# Antibody substitutions against a helix-hairpin-helix protein

The target was a helix-hairpin-helix domain-containing protein from the Rhizobium/Agrobacterium group.

Target sequence (residues cited without a prefix): MHSRQPTKRSDLVIRSNLPGWLIKALRESGVKRLSRLQQMSDKEVLDLPGVGTRSLQIIRTALAPDQQMH

Starting antibody Fv (heavy chain H: and light chain L:, each numbered sequentially): VH: EVQLQQSGAELVRPGALVKLSCKASGFDIDSPYIHWVKQRPEQGLELIGWIDLDDGTTIYDPKFQDKASITADTSSNTAYLQLSSLTSEDTAVYYCARLSRFSPNYWGQGTTLTVSS VL: DIKMTQSPSSMSASLGESVTITCKASRDILNFLSWYQQKPWKSPKTLIYYASKLDDGVPSRFSGSGSGQDYSLTISSLESDDTATYYCLQQFSLSGTFGSGTKLELK

Structure prediction before any mutation:
Amino acid sequence: MHSRQPTKRSDLVIRSNLPGWLIKALRESGVKRLSRLQQMSDKEVLDLPGVGTRSLQIIRTALAPDQQMH
Amino acid sequence: EVQLQQSGAELVRPGALVKLSCKASGFDIDSPYIHWVKQRPEQGLELIGWIDLDDGTTIYDPKFQDKASITADTSSNTAYLQLSSLTSEDTAVYYCARLSRFSPNYWGQGTTLTVSS
Amino acid sequence: DIKMTQSPSSMSASLGESVTITCKASRDILNFLSWYQQKPWKSPKTLIYYASKLDDGVPSRFSGSGSGQDYSLTISSLESDDTATYYCLQQFSLSGTFGSGTKLELK
């Protein structure tokens, strides 16, 4: 008897641990899912209004797989 | 330009429920967020919360989580503020606003709510 | 929660003078601070967003400055029309927080 129980975390930017100001900026550009955000290149992220290199670092750190080991 | 038109003044009794409206119109809407702001007589501005008019997502200031309910009708670009279990503390002018961090901001004309026994 | 400390609570000044109003946040808010003017019996009007950007139609005698936790609104060459209450707003957090306001009166 096989059962798949996927581990669920919300894919929604609004439910993430990102800073509130960054959540609002991402949503203003139509980026509402972490999966979409994770697929964006560094250039694409930096082209978003109100998003710079510090924001990019925050995004990459927050979505890194090692964050989830703890 | 964006215009925010609010519903008319309300006079209600304690314990009642009221629903205020804010219709957004105009071109070049850069931010989907409508904020609700409370101002008691001769007092300052308090942010109640906001709603994303595109998808109905809401955020509340903790002080208002049990008092206020913010909703929207995306087809008419209208946000609503519902206030429950009204007391004299709810007597205030209520503003809706588009409060963007990176672009111009817009304010409605305000709706006066009077809670009187 | 981010606390905003606005000062002074009230002030008087003469035509042509320059005044400065301050807001201090309880943490770094990365310039996500706006300034508003509210005249009696009127809705607020936006002056400044993103700490230093003038909103449309705002005279250049209004200026915003600051970074980190400390922000200021400066009004130069005061006019009688500047009699109003001024508020800051932090938009660093999802919910945001207004300052308590500064009432400015012209002598």

All structures and outcomes here are a model's predictions, unverified by experiment.

## H:p.Tyr33Val + H:p.Pro104Asn

This mutant ranked worse than the starting design. In CDR-H1, H:Tyr33 had rested against the target's Lys24 and Glu28 and hydrogen-bonded to the Lys24 backbone, whereas H:Pro104 had no stable contact. Valine is shorter and lacks the hydroxyl, but the mutant could not be placed reliably, leaving the cause open.

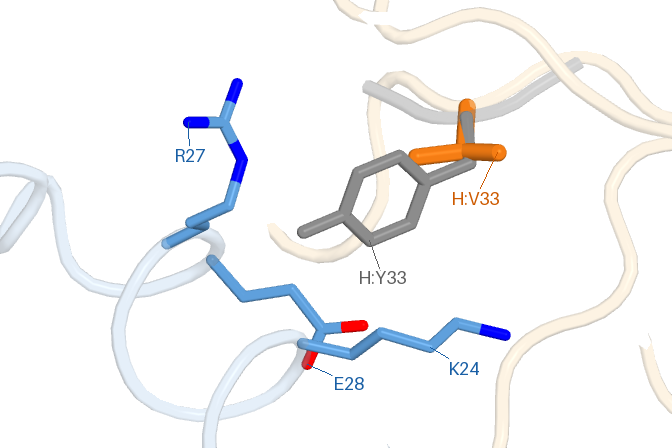
H:p.Tyr33Val overlaid on the earlier pose near Lys24, Arg27 and Glu28, with the old side chain gray, the new one orange and target residues blue. These views use one predicted model apiece and draw its polar contacts as dashes; some don't hold up in repeat predictions, and the text doesn't count them.

## H:p.Tyr33Gly + H:p.Asp52Lys + L:p.Leu30Phe

Predicted binding was far weaker, and the pose was uncertain. H:Asp52, in CDR-H2, had formed salt bridges with Arg27 and Lys32, so lysine there would probably be repelled. Glycine also removed the ring at H:33, while phenylalanine enlarged a residue that had lain against Trp21.

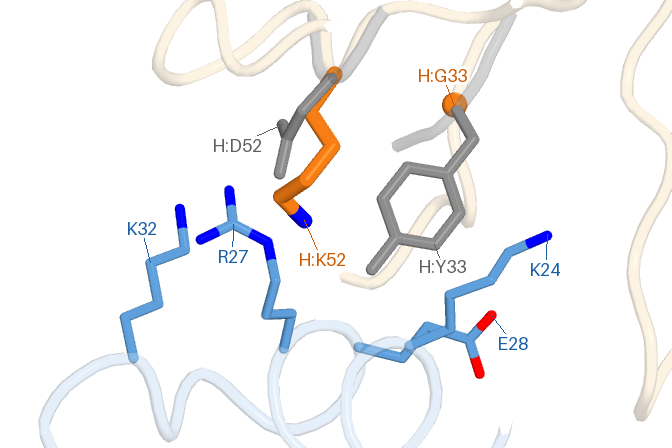
H:p.Tyr33Gly + H:p.Asp52Lys overlaid on the earlier pose beside Lys24, Arg27, Glu28 and Lys32.

## H:p.Tyr33Arg + H:p.Asp54Arg + L:p.Phe32Met + L:p.Phe92Ile

By the model, this mutant was much less likely to bind, and no dependable pose emerged. The arginines brought positive charge toward a surface already bearing Lys24, Arg27 and Lys32. Both light-chain phenylalanines had packed against Trp21, so repulsion and lost aromatic packing were each plausible causes.

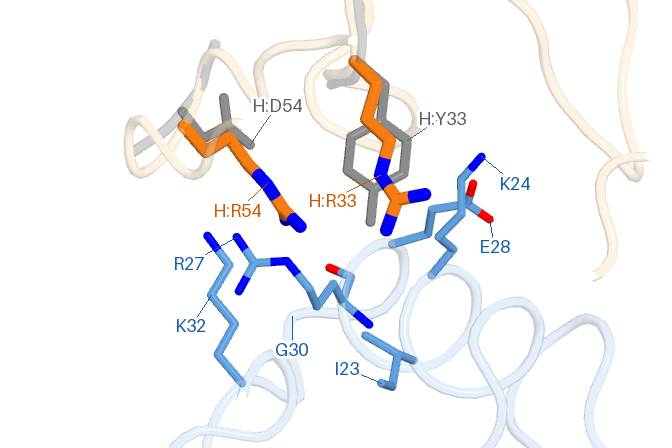
H:p.Tyr33Arg + H:p.Asp54Arg overlaid on the earlier pose near Lys24, Arg27, Glu28 and Lys32.

## H:p.Ser31Thr + H:p.Thr57Val + H:p.Arg101Leu

Predicted affinity rose, and this mutant became the working design. In CDR-H3, H:Arg101 had paired with Glu28 but sat close to the like-charged Lys24. Leucine packed against Lys24, Ala25 and Glu28, and its backbone hydrogen-bonded to Glu28. Relief of repulsion may have outweighed the lost salt bridge.

H:Thr31 also made firmer contact with Glu28 than serine had, and H:Val57 stayed against Ile14 and Arg27 without threonine's hydrogen bond. Nearby, H:Asp54 replaced H:Asp55 in a salt bridge with Lys32.

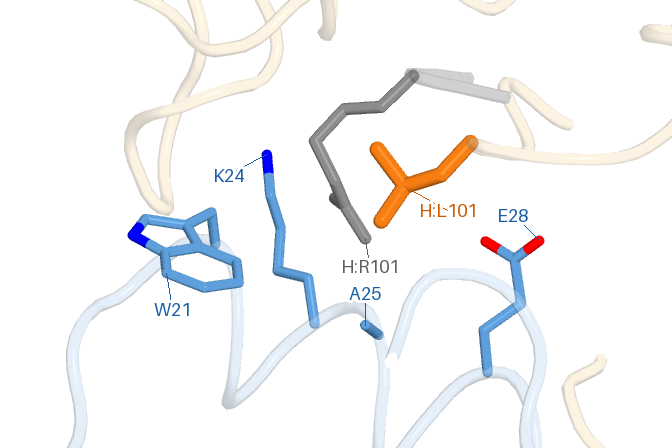
H:p.Arg101Leu among Trp21, Lys24, Ala25 and Glu28.

## H:p.Thr31Ser + L:p.Leu94Asp

The mutant was far inferior by the score and had no trustworthy pose. L:Leu94, in CDR-L3, had covered Gly20, Ile23 and Lys24 on the target helix. Burying a carboxylate against this largely nonpolar patch would probably be costly, even with a lysine nearby. The return to serine may also have loosened contact with Glu28.

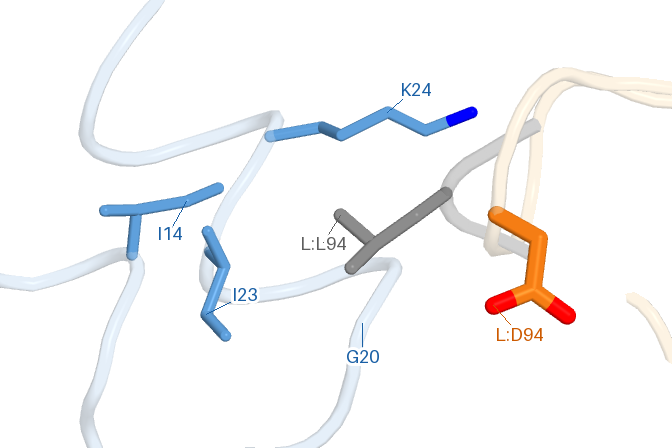
L:p.Leu94Asp overlaid on the earlier pose near Ile14, Gly20, Ile23 and Lys24.

## H:p.Asp52Ile + H:p.Leu101Met

Predicted affinity fell sharply, and the model could not settle on a placement. Isoleucine could not reproduce the salt bridges from H:Asp52 to Arg27 and Lys32. Methionine kept H:101 hydrophobic, but its longer, flexible chain may have fitted less well across Lys24, Ala25 and Glu28.

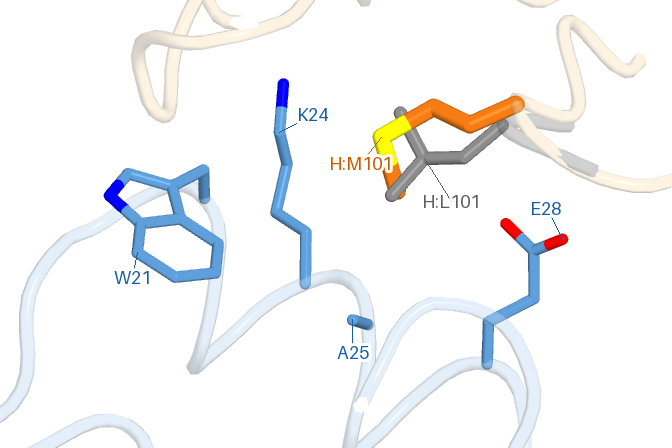
H:p.Leu101Met overlaid on the earlier pose beside Trp21, Lys24, Ala25 and Glu28.

## H:p.Ile29Ser + L:p.Gln91Gly + L:p.Ser93Thr

This combination ranked better and was carried forward. L:91 and L:93 hydrogen-bonded to Lys24 through their backbones both before and after, interactions that need no particular side chain. H:29 had no stable contact in either form. H:Thr31, H:Leu101 and H:Phe102 each lost an interaction with Glu28, so the contacts did not explain the gain.

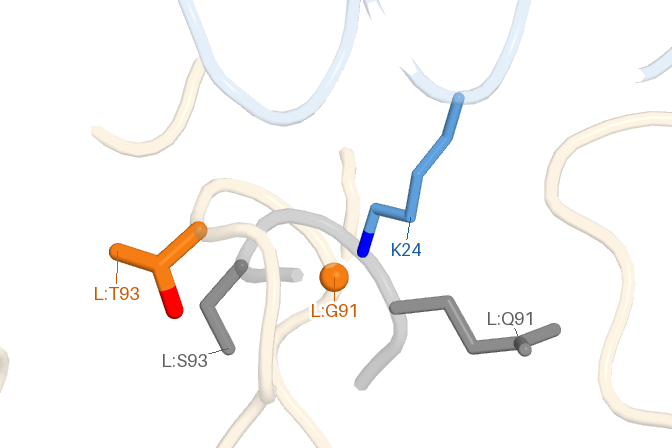
L:p.Gln91Gly + L:p.Ser93Thr next to Lys24.

## H:p.Val57Ala + L:p.Phe92Met + L:p.Leu94Ile

The model judged this mutant less likely to bind. H:Ala57 only grazed Ile14 and Arg27, where valine had packed. L:Ile94 kept Ile23 but lost leucine's contacts with Ile14 and Gly20. L:Met92 preserved both the packing and the backbone hydrogen bond with Trp21. Thinner nonpolar coverage was a likely cause, although H:Trp50 gained contact with Ile14.

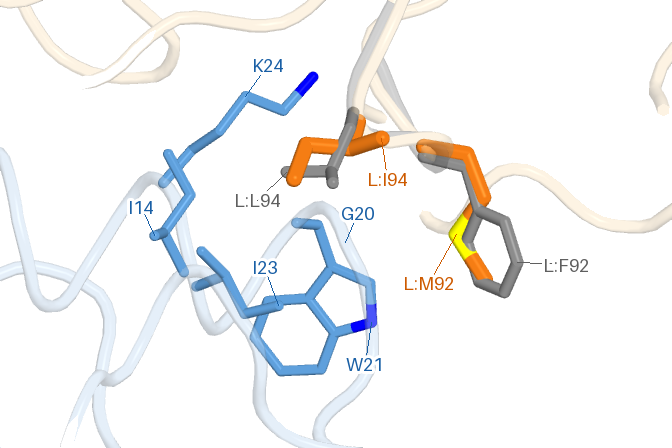
L:p.Leu94Ile + L:p.Phe92Met near Ile14, Gly20, Trp21 and Ile23.

## H:p.Trp50Ile + H:p.Asp55Lys + L:p.Phe92Tyr

Predicted binding weakened greatly, with no reliable pose. Isoleucine removed the broad ring that H:Trp50 had laid against Lys24, and lysine reversed the charge that had paired H:Asp55 with Arg27. Tyrosine added a hydroxyl to the ring contacting Trp21. Any of these could have contributed.

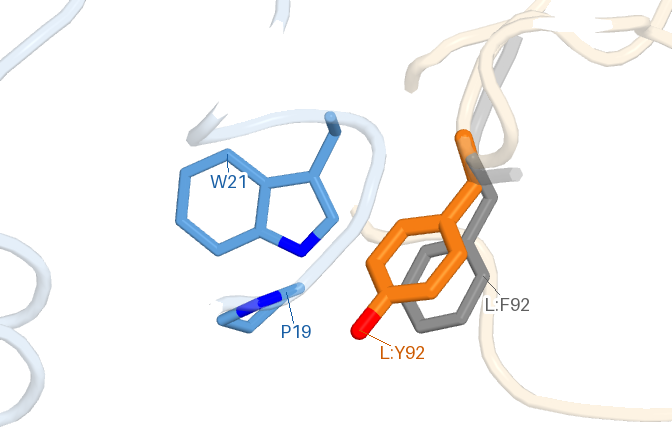
L:p.Phe92Tyr overlaid on the earlier pose beside Pro19 and Trp21.

## H:p.Tyr33Phe + L:p.Asp55Gln

Superior by the score, this mutant became the working design. H:Tyr33 had been hydrogen-bonding to the backbones of Lys24 and Glu28. Phenylalanine gave up those bonds, kept the packing against Arg27 and Glu28, and added Lys24, suggesting that the hydroxyl was dispensable. L:55, in CDR-L2, had no lasting target contact either way, though an indirect effect remained possible.

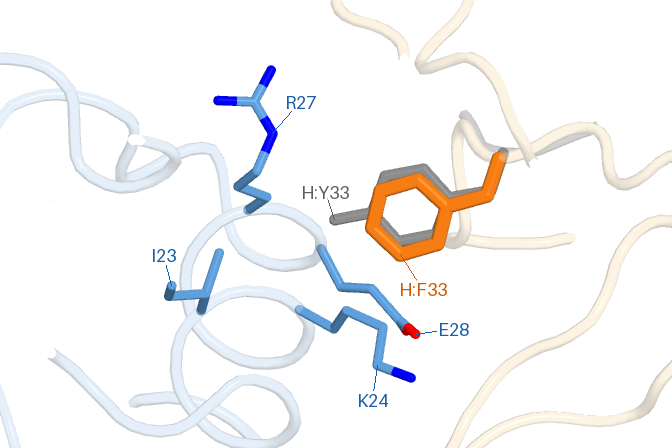
H:p.Tyr33Phe against Ile23, Lys24, Arg27 and Glu28.

## H:p.Asp54Gln + H:p.Ile59Tyr + L:p.Leu94Val

This mutant ranked far worse, and its placement was uncertain. Neutral glutamine could not sustain the salt bridge from H:Asp54 to Lys32. Tyrosine added bulk where H:Ile59 had met Ile14, and valine shortened the side chain covering Gly20 and Ile23. Both charge pairing and nonpolar fit may have suffered.

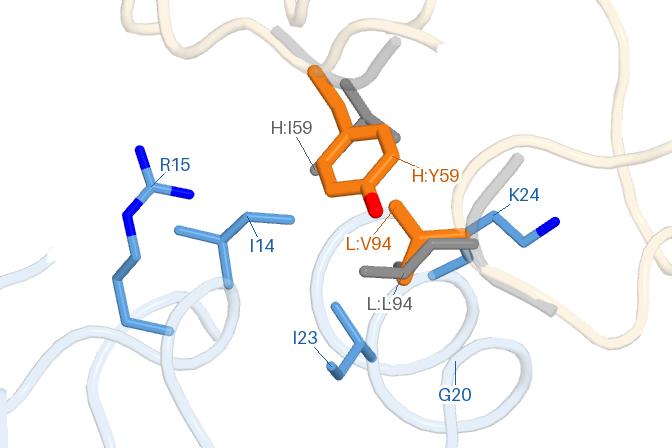
L:p.Leu94Val + H:p.Ile59Tyr near Ile14, Gly20, Ile23 and Lys24.

## H:p.Pro32Gln + H:p.Asp54Trp + H:p.Ile59Phe

Predicted affinity dropped steeply. H:Trp54 lay against Lys32, but offered packing in place of a salt bridge. H:Phe59 did not hold isoleucine's contact with Ile14, H:Gln32 lost proline's contact with Glu28, and H:Trp50 no longer packed against Lys24. The larger rings apparently made poor replacements for the CDR-H2 interactions.

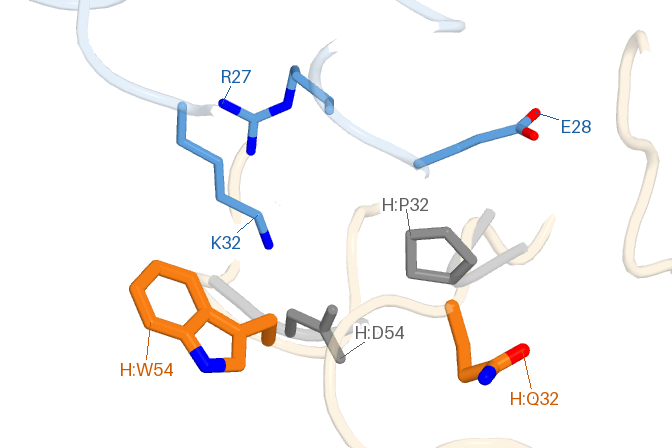
H:p.Asp54Trp + H:p.Pro32Gln near Arg27, Glu28 and Lys32.

## H:p.Trp50Phe + H:p.Ser100Thr + L:p.Phe32Val

By the model, binding became far less likely. H:Phe50 still met Lys24, though with a smaller ring. H:Thr100 packed against Glu28 where serine had hydrogen-bonded to it. In CDR-L1, L:Val32 scarcely reached Trp21, suggesting that valine was too short there. L:Leu94 gained contact with Lys24, evidently without offsetting the losses.

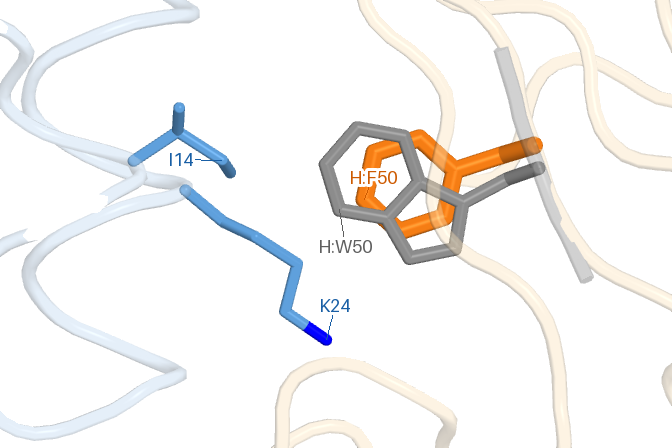
H:p.Trp50Phe beside Ile14 and Lys24.

## H:p.Asp28Thr + H:p.Pro32Leu + H:p.Phe33Val + L:p.Phe32Leu

Predicted binding was stronger, and these substitutions joined the working design. H:Leu32 and H:Val33 gave up their predecessors' contacts, including the ring's packing against Lys24, Arg27 and Glu28. H:28 remained without a stable contact. However, H:Thr31 gained a hydrogen bond to the Arg27 backbone, and the H:Phe102 backbone regained one to Glu28. L:Leu32 kept the packing against Trp21.

Replacing proline may have let CDR-H1 settle differently. Valine at H:33 had also appeared in the first, lower-ranked mutant, so its effect may have depended on the accompanying substitutions.

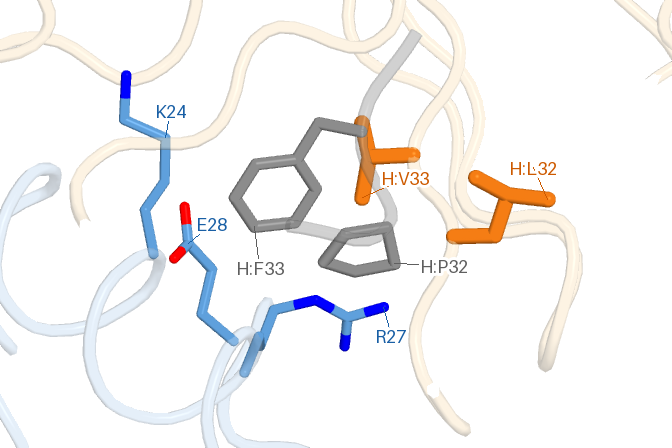
H:p.Phe33Val + H:p.Pro32Leu near Lys24, Arg27 and Glu28.

## H:p.Ser100Asn + H:p.Leu101Val + H:p.Ser103Tyr

This CDR-H3 mutant was markedly inferior by the score. H:Asn100 hydrogen-bonded to Glu28 and H:Tyr103 reached Pro49, where the serines had only brushed Glu28. But H:Val101 lost leucine's packing against Lys24 and Glu28, and the backbone hydrogen bonds from H:101 and H:102 to Glu28 disappeared. Those anchors probably mattered more than the new contacts.

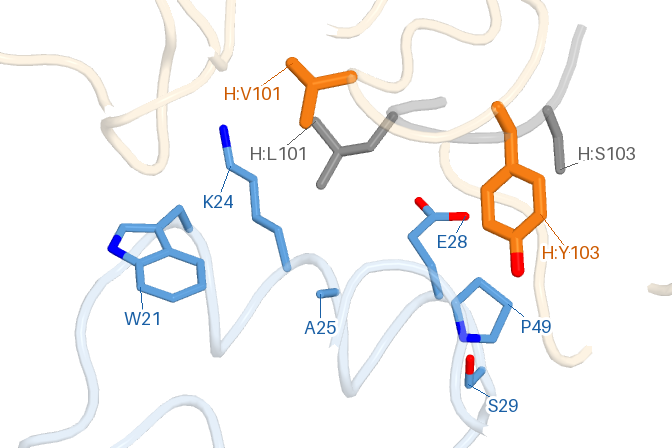
H:p.Leu101Val + H:p.Ser103Tyr near Lys24, Ala25, Glu28 and Pro49.

## H:p.Thr31Met + H:p.Asp52Thr + H:p.Phe102Met

The mutant ranked much worse. H:Met31 traded the hydrogen bond to the Arg27 backbone for packing against Gly30 and Lys32. H:Thr52 offered a hydrogen bond to Arg27 in place of aspartate's salt bridges, although H:Asp55 picked up Lys32. H:Met102 kept Gly50 but lost Ala25, Pro49 and the backbone bond to Glu28. Weaker charge pairing and the missing ring plausibly both contributed.

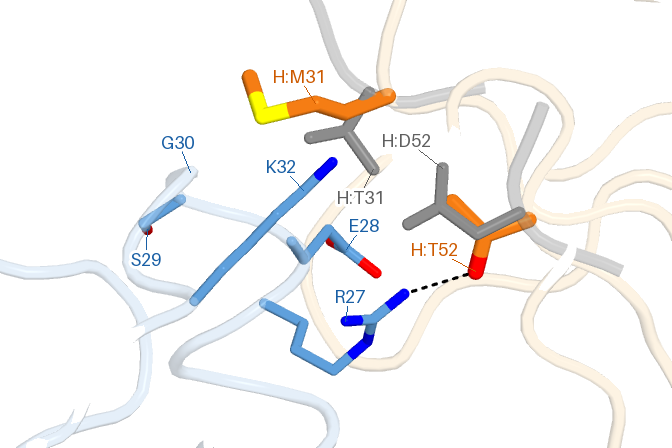
H:p.Thr31Met + H:p.Asp52Thr near Arg27, Gly30 and Lys32.

## The final design and what the target wants

The best design was the one produced by H:p.Asp28Thr + H:p.Pro32Leu + H:p.Phe33Val + L:p.Phe32Leu, which also carried the substitutions retained earlier. It ranked far better than the start, and its interface was modelled with confidence.

Final sequence: VH: EVQLQQSGAELVRPGALVKLSCKASGFTSDTLVIHWVKQRPEQGLELIGWIDLDDGVTIYDPKFQDKASITADTSSNTAYLQLSSLTSEDTAVYYCARLSLFSPNYWGQGTTLTVSS VL: DIKMTQSPSSMSASLGESVTITCKASRDILNLLSWYQQKPWKSPKTLIYYASKLQDGVPSRFSGSGSGQDYSLTISSLESDDTATYYCLQGFTLSGTFGSGTKLELK

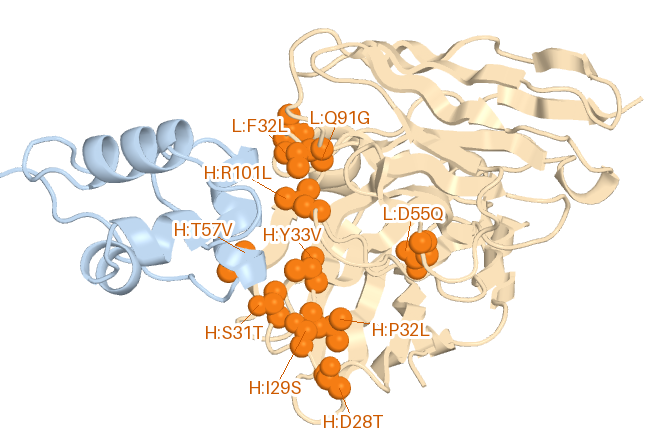
The whole final complex, with the target pale blue, the binder pale orange and side chains that differ from the start as orange spheres.

Because substitutions came in groups, preferences at single positions remained inferences. The predictions favored aspartates at H:52, H:54 and H:55, facing Arg27 and Lys32, with H:Thr31 hydrogen-bonding to the Arg27 backbone. Along the helix, they favored H:Trp50 against Lys24, H:Leu101 across Lys24 and Glu28, and H:Phe102 reaching Ala25, Pro49 and Gly50. Backbone hydrogen bonds from H:101 and H:102 held Glu28, and those from L:91 and L:93 held Lys24.

The nonpolar patches were predicted to prefer closely fitted hydrophobic side chains: H:Val57 and H:Ile59 at Ile14, L:Leu94 at Gly20 and Ile23, and L:Leu30, L:Leu32 and L:Phe92 around Trp21. A ring at H:33 was not essential.

The predictions argued against adding positive charge near Lys24, Arg27 or Lys32, removing the CDR-H2 carboxylates, placing aromatic rings at H:59, or shrinking H:Trp50. They also disfavored replacing L:Leu94 or H:Leu101, even with similar hydrophobic residues.